The target is a pentapeptide repeat-containing protein from Oceanospirillales.

Target sequence: MSASSLLRPLLLPVLGLTLLPNVGSGDETHRIGSCTLEPGTRCTHLAYELKYKDLKHLDLRNSDFSHTSFHGSSLDGSDLRGATLVNAEFDMGSLSGADLRGADLTDAFMSLSRMHRVDLRGATLFNVDLRYAEGAASARLEGARLCNTRLPGGELSHRDCPE

Starting minibinder sequence: NEDKEKIKKFLEEQGVDIEELKEIEKKSRGNPDFTEAEMQELHEAMEKGGEFFAKLQAKKVKTKEDVREAKILGKKMVLEILKQ

Predicted starting complex, target first:
């Protein structure tokens, strides 16, 4: 139902050569360093390439950014459903309005990020500390998996720890 | 509180322009013109504040986790100073 799914395929080669010169700005591909920012991408162990970037409103469903730093980057409004974000760092950046349903955030560093109205339903939050993430109290947490998880109010939960 | 005043004084002694950073912090709240250079300046000041506060807490902090938390708290206090 989202217009974004129709727009992204239409920006691929079929329509990119009509009447306008290709400006070469990256609208046809969203690539930063070695990482192409698209659904299902694997951009793991990137300590620097994705720091301080504007990554808002991207479709990153089912991507793998494990061990990657988004320090100072904005992922506001991006679709990260089903993404693997194990040991990813988000400090000094923003995930406000991002869709993280079903994402694996095990060991992710969320402190000092902005997290207003983040959707974390069904996300795995093992070893995550939300106490110092701005706006995390507004996050949707229904069905999130909690083990060694500090909730925005300060409560430590081991509710869903593996046996 | 007393720790915020110590952090603010330290930052000023390090040459940080607090009033400029307040404007940068305001801009960081979703302004599309927020630049990488402005973000770097804000984050460097926060790093300095975090390191300073961790040193102030050196006798209380005993583990790597305690040091990490002290740095986070120091950075959080910098943000609070800038939002006043």
């Amino acid at each position: 139902m989202s217009a974004s799914s129709l727009l992204r395929p239409l920006l691929l080669p079929v329509l990119g050569l009509t009447l306008l010169p290709n400006v070469g700005s990256g609208d046809e591909t969203h690539r930063i360093g070695s990482c192409t920012l698209e659904p299902g991408t694997r951009c793991t162990h990137l300590a620097y390439e994705l720091k301080y970037k504007d990554l808002k409103h991207l479709d990153l469903r089912n991507s793998d950014f494990s061990h990657t730093s988004f320090h100072g980057s904005s992922l506001d409004g991006s679709d990260l459903r089903g993404a693997t974000l194990v040991n990813a760092e988000f400090d000094m950046g923003s995930l406000s309005g991002a869709d993280l349903r079903g994402a694996d955030l095990t060991d992710a560093f969320m402190s000092l990020s902005r997290m207003h109205r983040v959707d974390l339903r069904g996300a795995t939050l093992f070893n995550v500390d939300l106490r110092y993430a701005e706006g995390a109290a507004s996050a949707r947490l229904e069905g999130a998996r909690l083990c060694n998880t500090r909730l925005p109010g300060g409560e430590l939960s081991h509710r869903d720890c593996p046996e | 509180n007393e720790d915020k005043e110590k952090i603010k004084k330290f930052l000023e002694e390090q040459g940080v322009d607090i009033e400029e950073l307040k404007e940068i912090e305001k801009k960081s709240r979703g302004n599309p013109d927020f630049t990488e250079a402005e973000m770097q300046e804000l984050h460097e000041a926060m790093e300095k504040g975090g390191e300073f506060f961790a040193k102030l807490q050196a006798k209380k902090v005993k583990t790597k986790e305690d040091v990490r938390e002290a740095k986070i708290l120091g950075k959080k206090m910098v943000l609070e100073i800038l939002k006043q």

Every structure and binding outcome here comes from prediction, and none from measurement.

Would you estimate that the binder swap p.His43Glu strengthens, weakens or preserves binding?

It strengthens it, by this prediction. The binder's His43 rests against target Tyr52 and Met92, whereas Glu43 lies against target Tyr52 and His71 and hydrogen-bonds to both. A carboxylate probably suits these two potential donors. This mutant becomes the best design so far, on which new swaps are made.

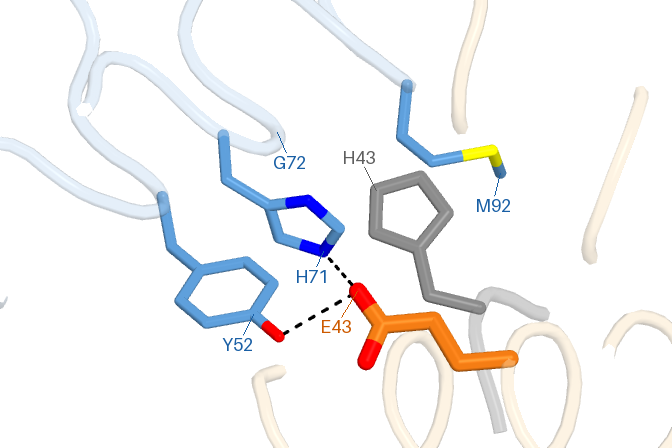
The p.His43Glu swap, with the old side chain gray, the new one orange, and target Tyr52, His71, Gly72 and Met92 blue. The close-ups each come from a single predicted structure, whose polar contacts are dashed; the text counts only contacts that most of the models share.

What's the verdict on p.Lys76Arg + p.Lys83Arg?

Neutral: predicted binding is about the same, and neither swap is kept. Binder position 76 moves from target Tyr132 to Leu112. Arg83 retains the lysine's salt bridge to target Glu134 but sits near the target's positively charged Arg114.

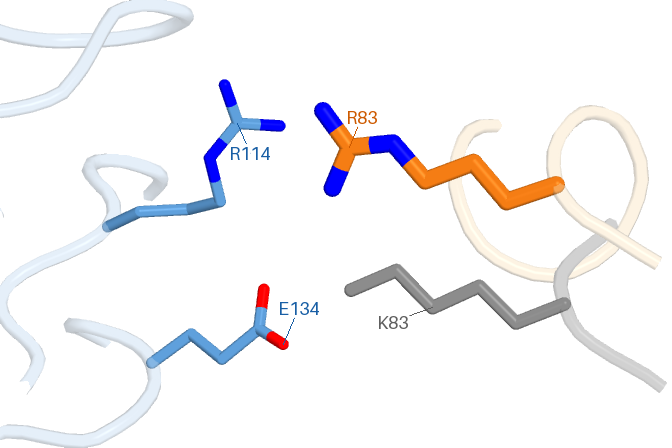
The p.Lys83Arg swap with target Arg114 and Glu134.

Is p.Glu43Ala a gain or a loss for binding?

A large predicted loss. Alanine touches target Tyr52 and Met92 but cannot make the glutamate's hydrogen bonds to Tyr52 and His71, which likely explains the drop. The binder shifts, bringing its Glu36 against target Lys53 and its Gln40 against Tyr52. Glu43 stays.

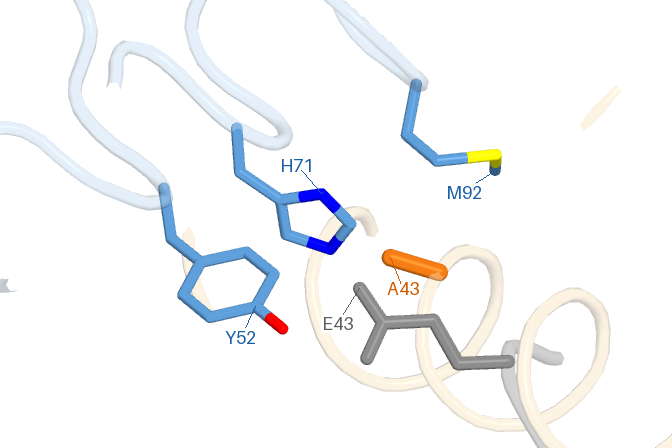
The p.Glu43Ala swap with target Tyr52, His71 and Met92.

Does p.Met46His + p.Glu69Ser strengthen, weaken or preserve binding?

It weakens it greatly, as modelled, and is dropped. Binder His46 meets target Met92 as methionine does. Ser69, however, only grazes target Arg131, giving up the glutamate's salt bridge there and its hydrogen bond to target Tyr132. Binder Glu43 also leaves target Tyr52 and pairs with target Lys51. The lost polar bonds may matter, though neither swap is tested alone.

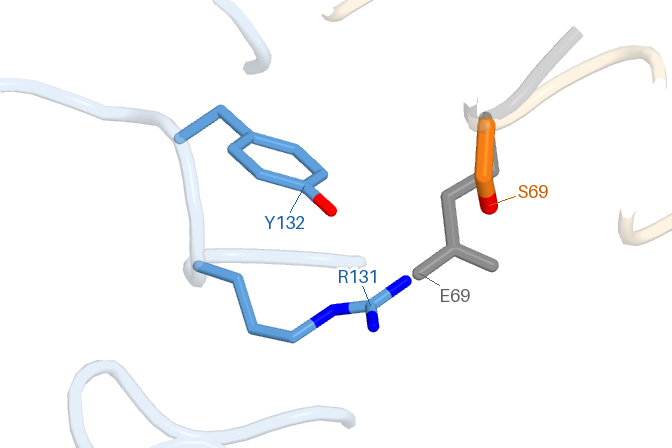
The p.Glu69Ser swap with target Arg131 and Tyr132.

What's your verdict on p.Glu36Trp + p.Lys76Arg?

Unfavourable, with weaker predicted binding, so both are discarded. Binder position 36 has no stable target contact with either side chain. Lys76 lies against target Tyr132, while Arg76 merely brushes target Leu112, Arg131 and Tyr132, so looser packing may contribute.

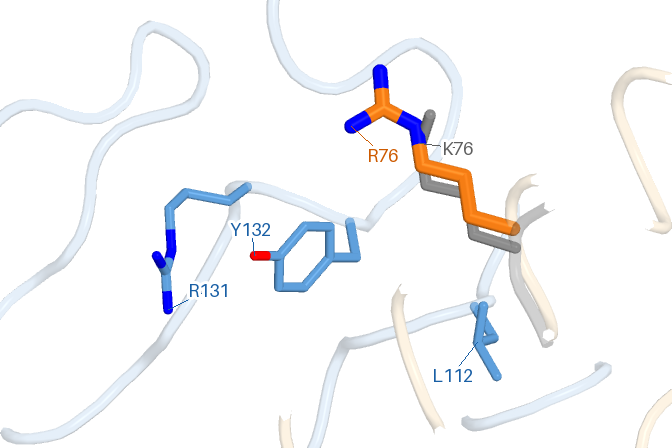
The p.Lys76Arg swap with target Leu112, Arg131 and Tyr132.

In your view, is p.Ala54Lys + p.Lys75Trp + p.Lys83Arg a gain or a loss?

Seemingly neither; the prediction is a wash, and none is kept. Binder position 54 stays off the interface, and Trp75 meets target Leu112 as lysine does. The binder shifts, its Lys76 reaches Leu112, and position 83 ends up near target Arg114 without its bridge to Glu134.

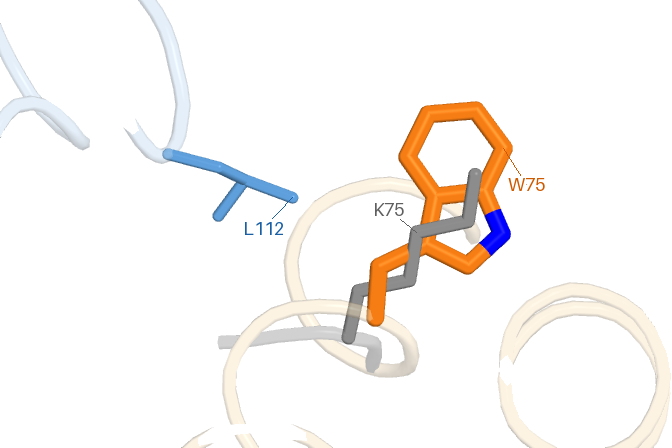
The p.Lys75Trp swap with target Leu112.

What is your best estimate for p.Glu43Asp + p.Glu69Asp: stronger, weaker or unchanged binding?

Stronger, by computation, making this mutant the best design so far. Both binder acids shorten by one carbon. Asp43 keeps the hydrogen bonds to target Tyr52 and His71. Asp69 keeps the bridge to target Arg131, but loses target Tyr132 and approaches the target's like-charged Asp129. These contacts do not explain the gain; perhaps shorter acids give up less freedom on binding.

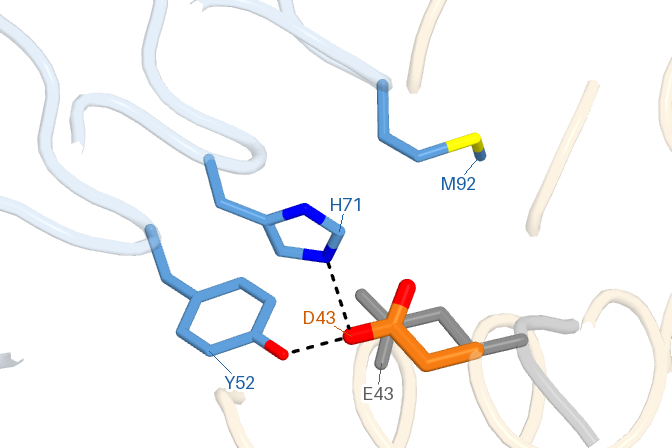
The p.Glu43Asp swap with target Tyr52, His71 and Met92.

How would you judge p.Arg29Glu + p.Asp43Glu + p.Glu65Asp?

Unfavourable: modelled binding weakens, and the mutant is set aside. Binder Glu29 forms a salt bridge with target Arg114, which Arg29 hardly reaches, and position 65 remains off the interface. Glu43 retains both hydrogen bonds but no longer nestles against target Tyr52, a possible cost of the longer acid.

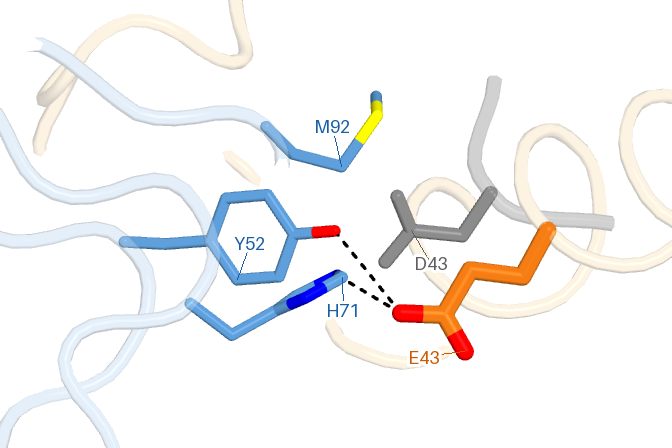
The p.Asp43Glu swap with target Tyr52, His71 and Met92.

Would you call p.Asp43Tyr a gain or a loss?

A large loss in predicted binding, so Asp43 stays. Tyrosine only skims target His71, and the hydrogen bonds to it and to target Tyr52 disappear. The bulky, neutral ring apparently cannot stand in for a compact carboxylate.

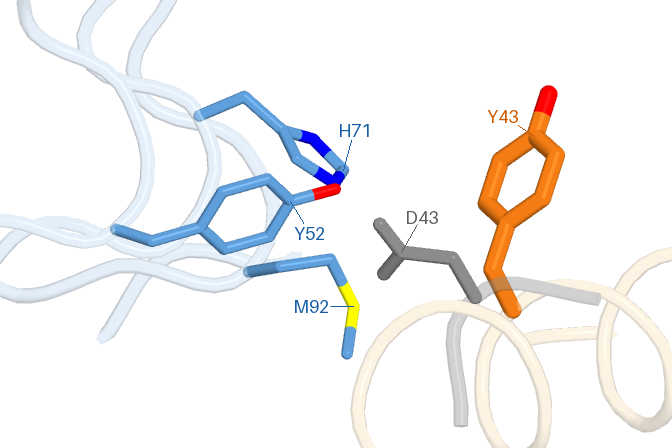
The p.Asp43Tyr swap with target Tyr52, His71 and Met92.

Do you expect p.Asp69Asn + p.Leu79Lys to strengthen, weaken or preserve binding?

The pair weakens it, by this prediction, and is not kept. Neutral binder Asn69 loses the salt bridge to target Arg131. Binder position 79 trades a nonpolar contact with target Met92 for a positive charge near target Arg114, which binder Arg29 also approaches. Either lost attraction or added repulsion could be responsible.

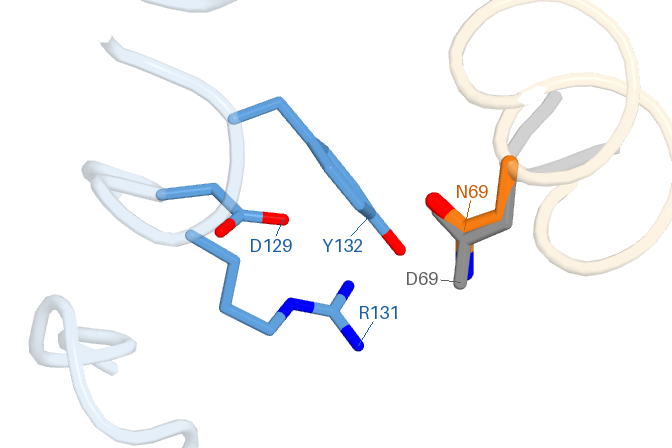
The p.Asp69Asn swap with target Asp129, Arg131 and Tyr132.

What's the verdict on p.Lys75Leu + p.Leu79Met?

Unfavourable, with weaker computed binding, and both swaps are dropped. Binder position 75 still touches target Leu112, and position 79 still touches target Met92, so the contacts offer no clear reason.

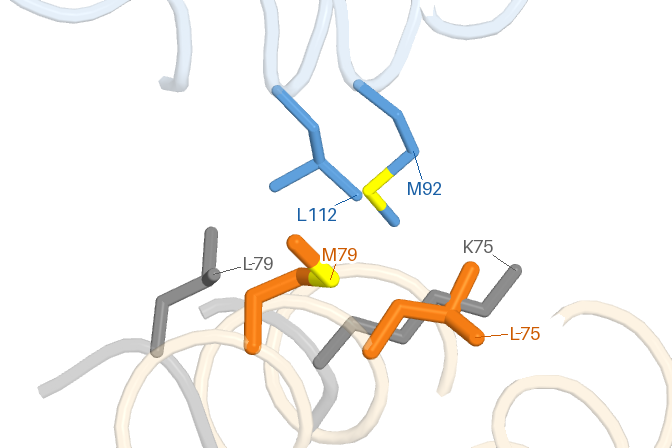
The p.Lys75Leu + p.Leu79Met swaps with target Met92 and Leu112.

Is the p.Ile7Val + p.Phe34Leu + p.Lys83Arg mutant a gain or a loss?

A predicted gain, and it becomes the best design so far. In the binder's loop, Leu34 settles against target Tyr52, where Phe34 has no lasting contact. Binder Pro32 joins it, and binder Arg29 leans on target Arg114. Arg83 keeps the bridge to target Glu134 despite nearing Arg114, while position 7 stays off the interface. Better cover of the tyrosine ring is a plausible cause, but no swap is isolated.

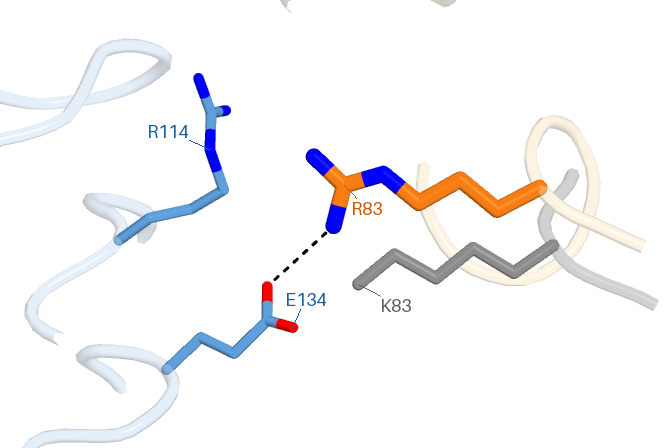
The p.Lys83Arg swap beside target Arg114 and Glu134.

By your estimate, does p.Leu73Glu + p.Leu79Tyr strengthen, weaken or preserve binding?

It weakens it sharply, as modelled, and is discarded. Like the leucines they replace, binder Glu73 meets target Tyr132 and Tyr79 meets target Met92, but binder Pro32 loses target Tyr52. Charge at one nonpolar contact or bulk at the other may be poorly tolerated.

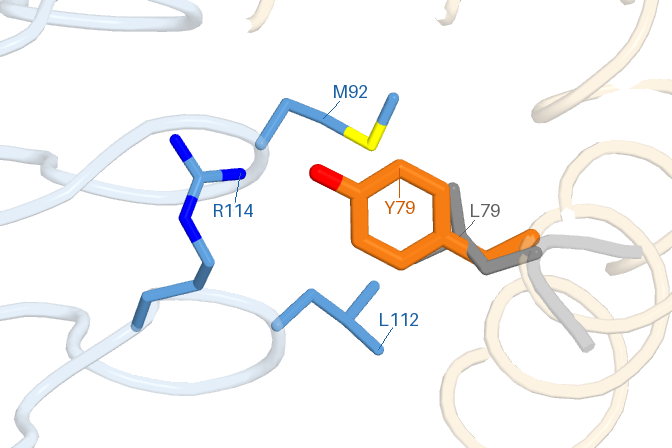
The p.Leu79Tyr swap with target Met92, Leu112 and Arg114.

What verdict would you give p.Arg29Glu + p.Asp43Glu + p.Lys76Arg?

Very unfavourable: predicted binding is far weaker, and nothing carries forward. Binder Glu29 adds a salt bridge to target Arg114, Glu43 keeps the hydrogen bonds but loses packing against target Tyr52, and position 76 makes only glancing contacts before and after. These modest changes hardly explain so large a drop.

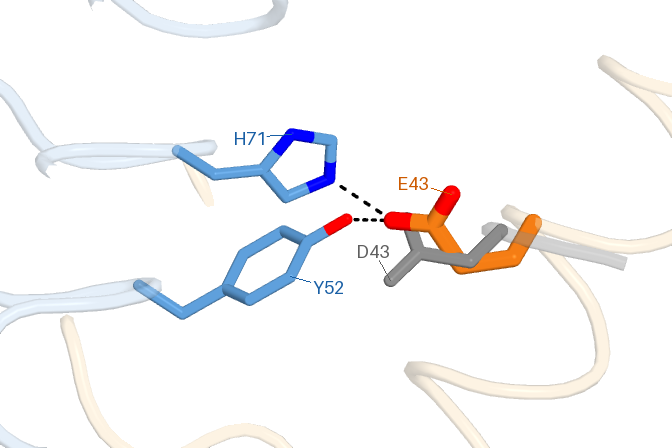
The p.Asp43Glu swap with target Tyr52 and His71.

Does p.Leu42Tyr + p.Leu79Trp look like a gain or a loss?

A large computed loss, so both leucines stay. Binder Tyr42 retains contact with target Tyr52 and Met92, while Trp79 spreads beyond Met92 to target Leu112, Ser113 and Arg114. Wider contact need not mean better fit, and the rings may crowd the space around Met92.

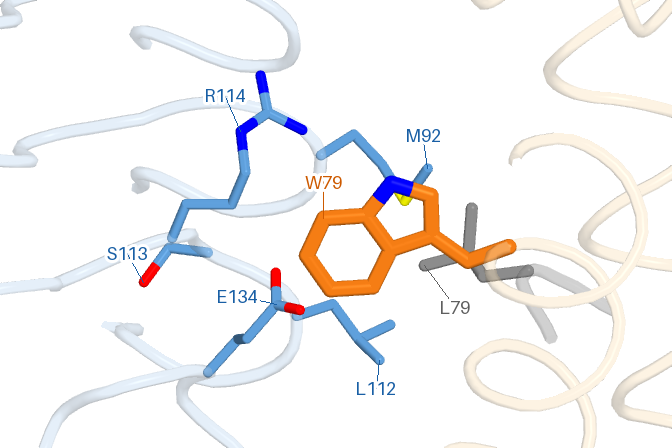
The p.Leu79Trp swap with target Met92, Leu112, Ser113, Arg114 and Glu134.

Would p.Arg29Trp + p.Pro32Met strengthen, weaken or preserve binding?

It weakens it, by this prediction, and is set aside. Binder Trp29 rests on target Arg114 as arginine does. Met32 gives up the proline's contacts with target Tyr52, Lys53 and Asp54, although binder Asn31 now reaches Asp54. Proline's rigidity may help hold this loop against the target.

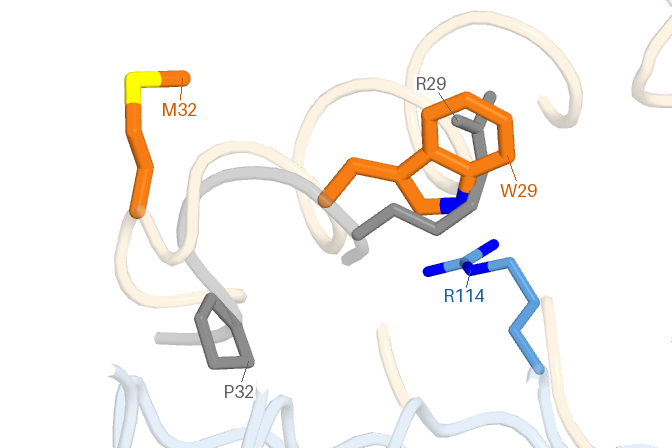
The p.Arg29Trp + p.Pro32Met swaps with target Arg114, the old binder overlaid on the new pose.

What's your verdict on p.Ala54Lys + p.Lys75Trp + p.Lys76Arg?

Unfavourable, with much weaker modelled binding; none is kept. Binder position 54 remains off the interface, position 75 stays against target Leu112, and position 76 still only grazes the target. The binder shifts and its Pro32 loses target Tyr52, which may matter more than any local change.

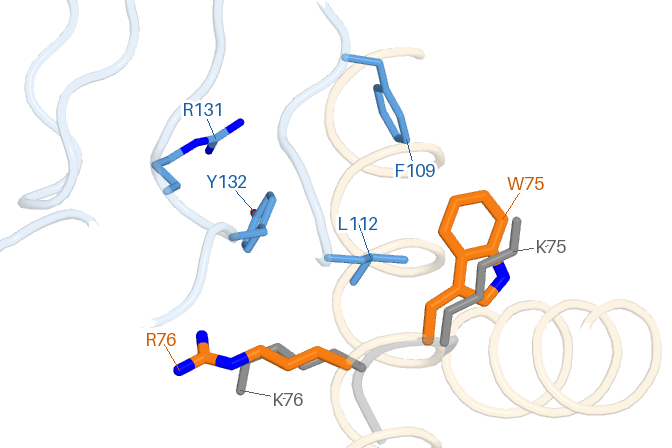
The p.Lys75Trp + p.Lys76Arg swaps with target Phe109, Leu112, Arg131 and Tyr132.

Is p.Asp3Asn + p.Asp43Glu + p.Glu65Asp a gain or a loss, in your view?

A predicted loss, and the mutant is dropped. Binder positions 3 and 65 make no stable target contact in either form. Glu43 again keeps the hydrogen bonds but lacks the aspartate's packing against target Tyr52. The recurrence suggests a preference for the shorter acid, though other swaps always accompany this one.

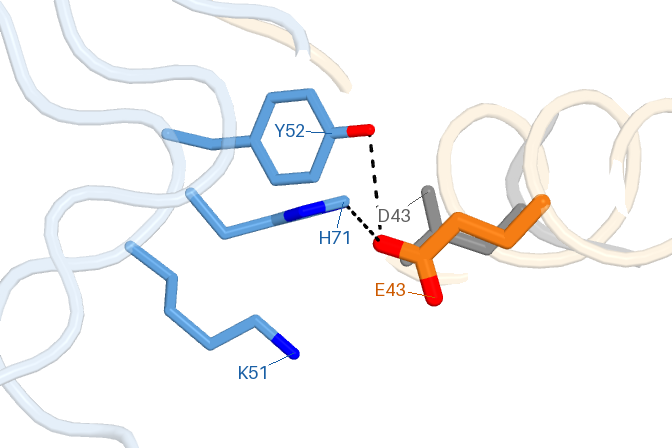
The p.Asp43Glu swap with target Lys51, Tyr52 and His71.

The best design overall carries p.Ile7Val + p.Phe34Leu + p.His43Asp + p.Glu69Asp + p.Lys83Arg. It is predicted to bind far better than the start, with a confidently modelled interface.

Final sequence: NEDKEKVKKFLEEQGVDIEELKEIEKKSRGNPDLTEAEMQELDEAMEKGGEFFAKLQAKKVKTKEDVRDAKILGKKMVLEILRQ

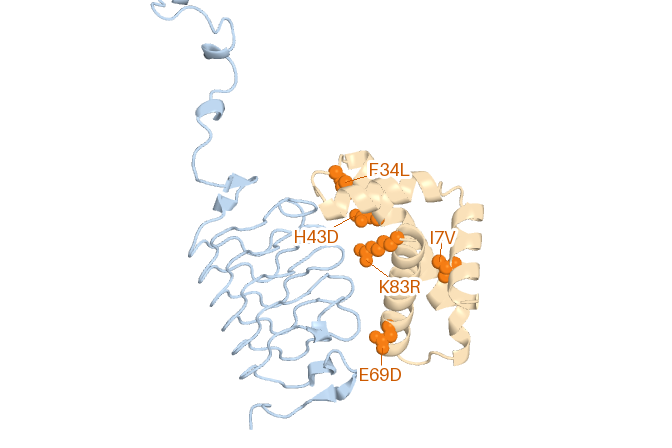
The whole final complex, with the target pale blue, the binder pale orange and side chains that differ from the start as orange spheres.

Against this target, the predictions favour an acid at binder position 43, probably best as aspartate, hydrogen-bonded to target Tyr52 and His71. Alanine and tyrosine there each fare far worse. Less directly, they favour an acid at 69 facing target Arg131. The best design also keeps a positive residue at 83 beside target Glu134, although one mutant loses that bridge with little net change.

Around these polar contacts, the predictions favour close packing by moderately sized side chains. Binder Pro32, Leu34, Met39 and Leu42 cover target Tyr52, while binder Leu42, Met46 and Leu79 surround target Met92. Binder Ile72, Leu73 and Lys75 together cover the target patch of Phe109, Ser111, Leu112 and Tyr132.

Judging from combined swaps, the changes to avoid are aromatic rings at binder positions 42 and 79, charge at 73 or 79, a neutral residue at 69, and loss of Pro32. Mutants with Arg76 or Trp75 bring no predicted gain, nor do those with a salt bridge from position 29 to target Arg114.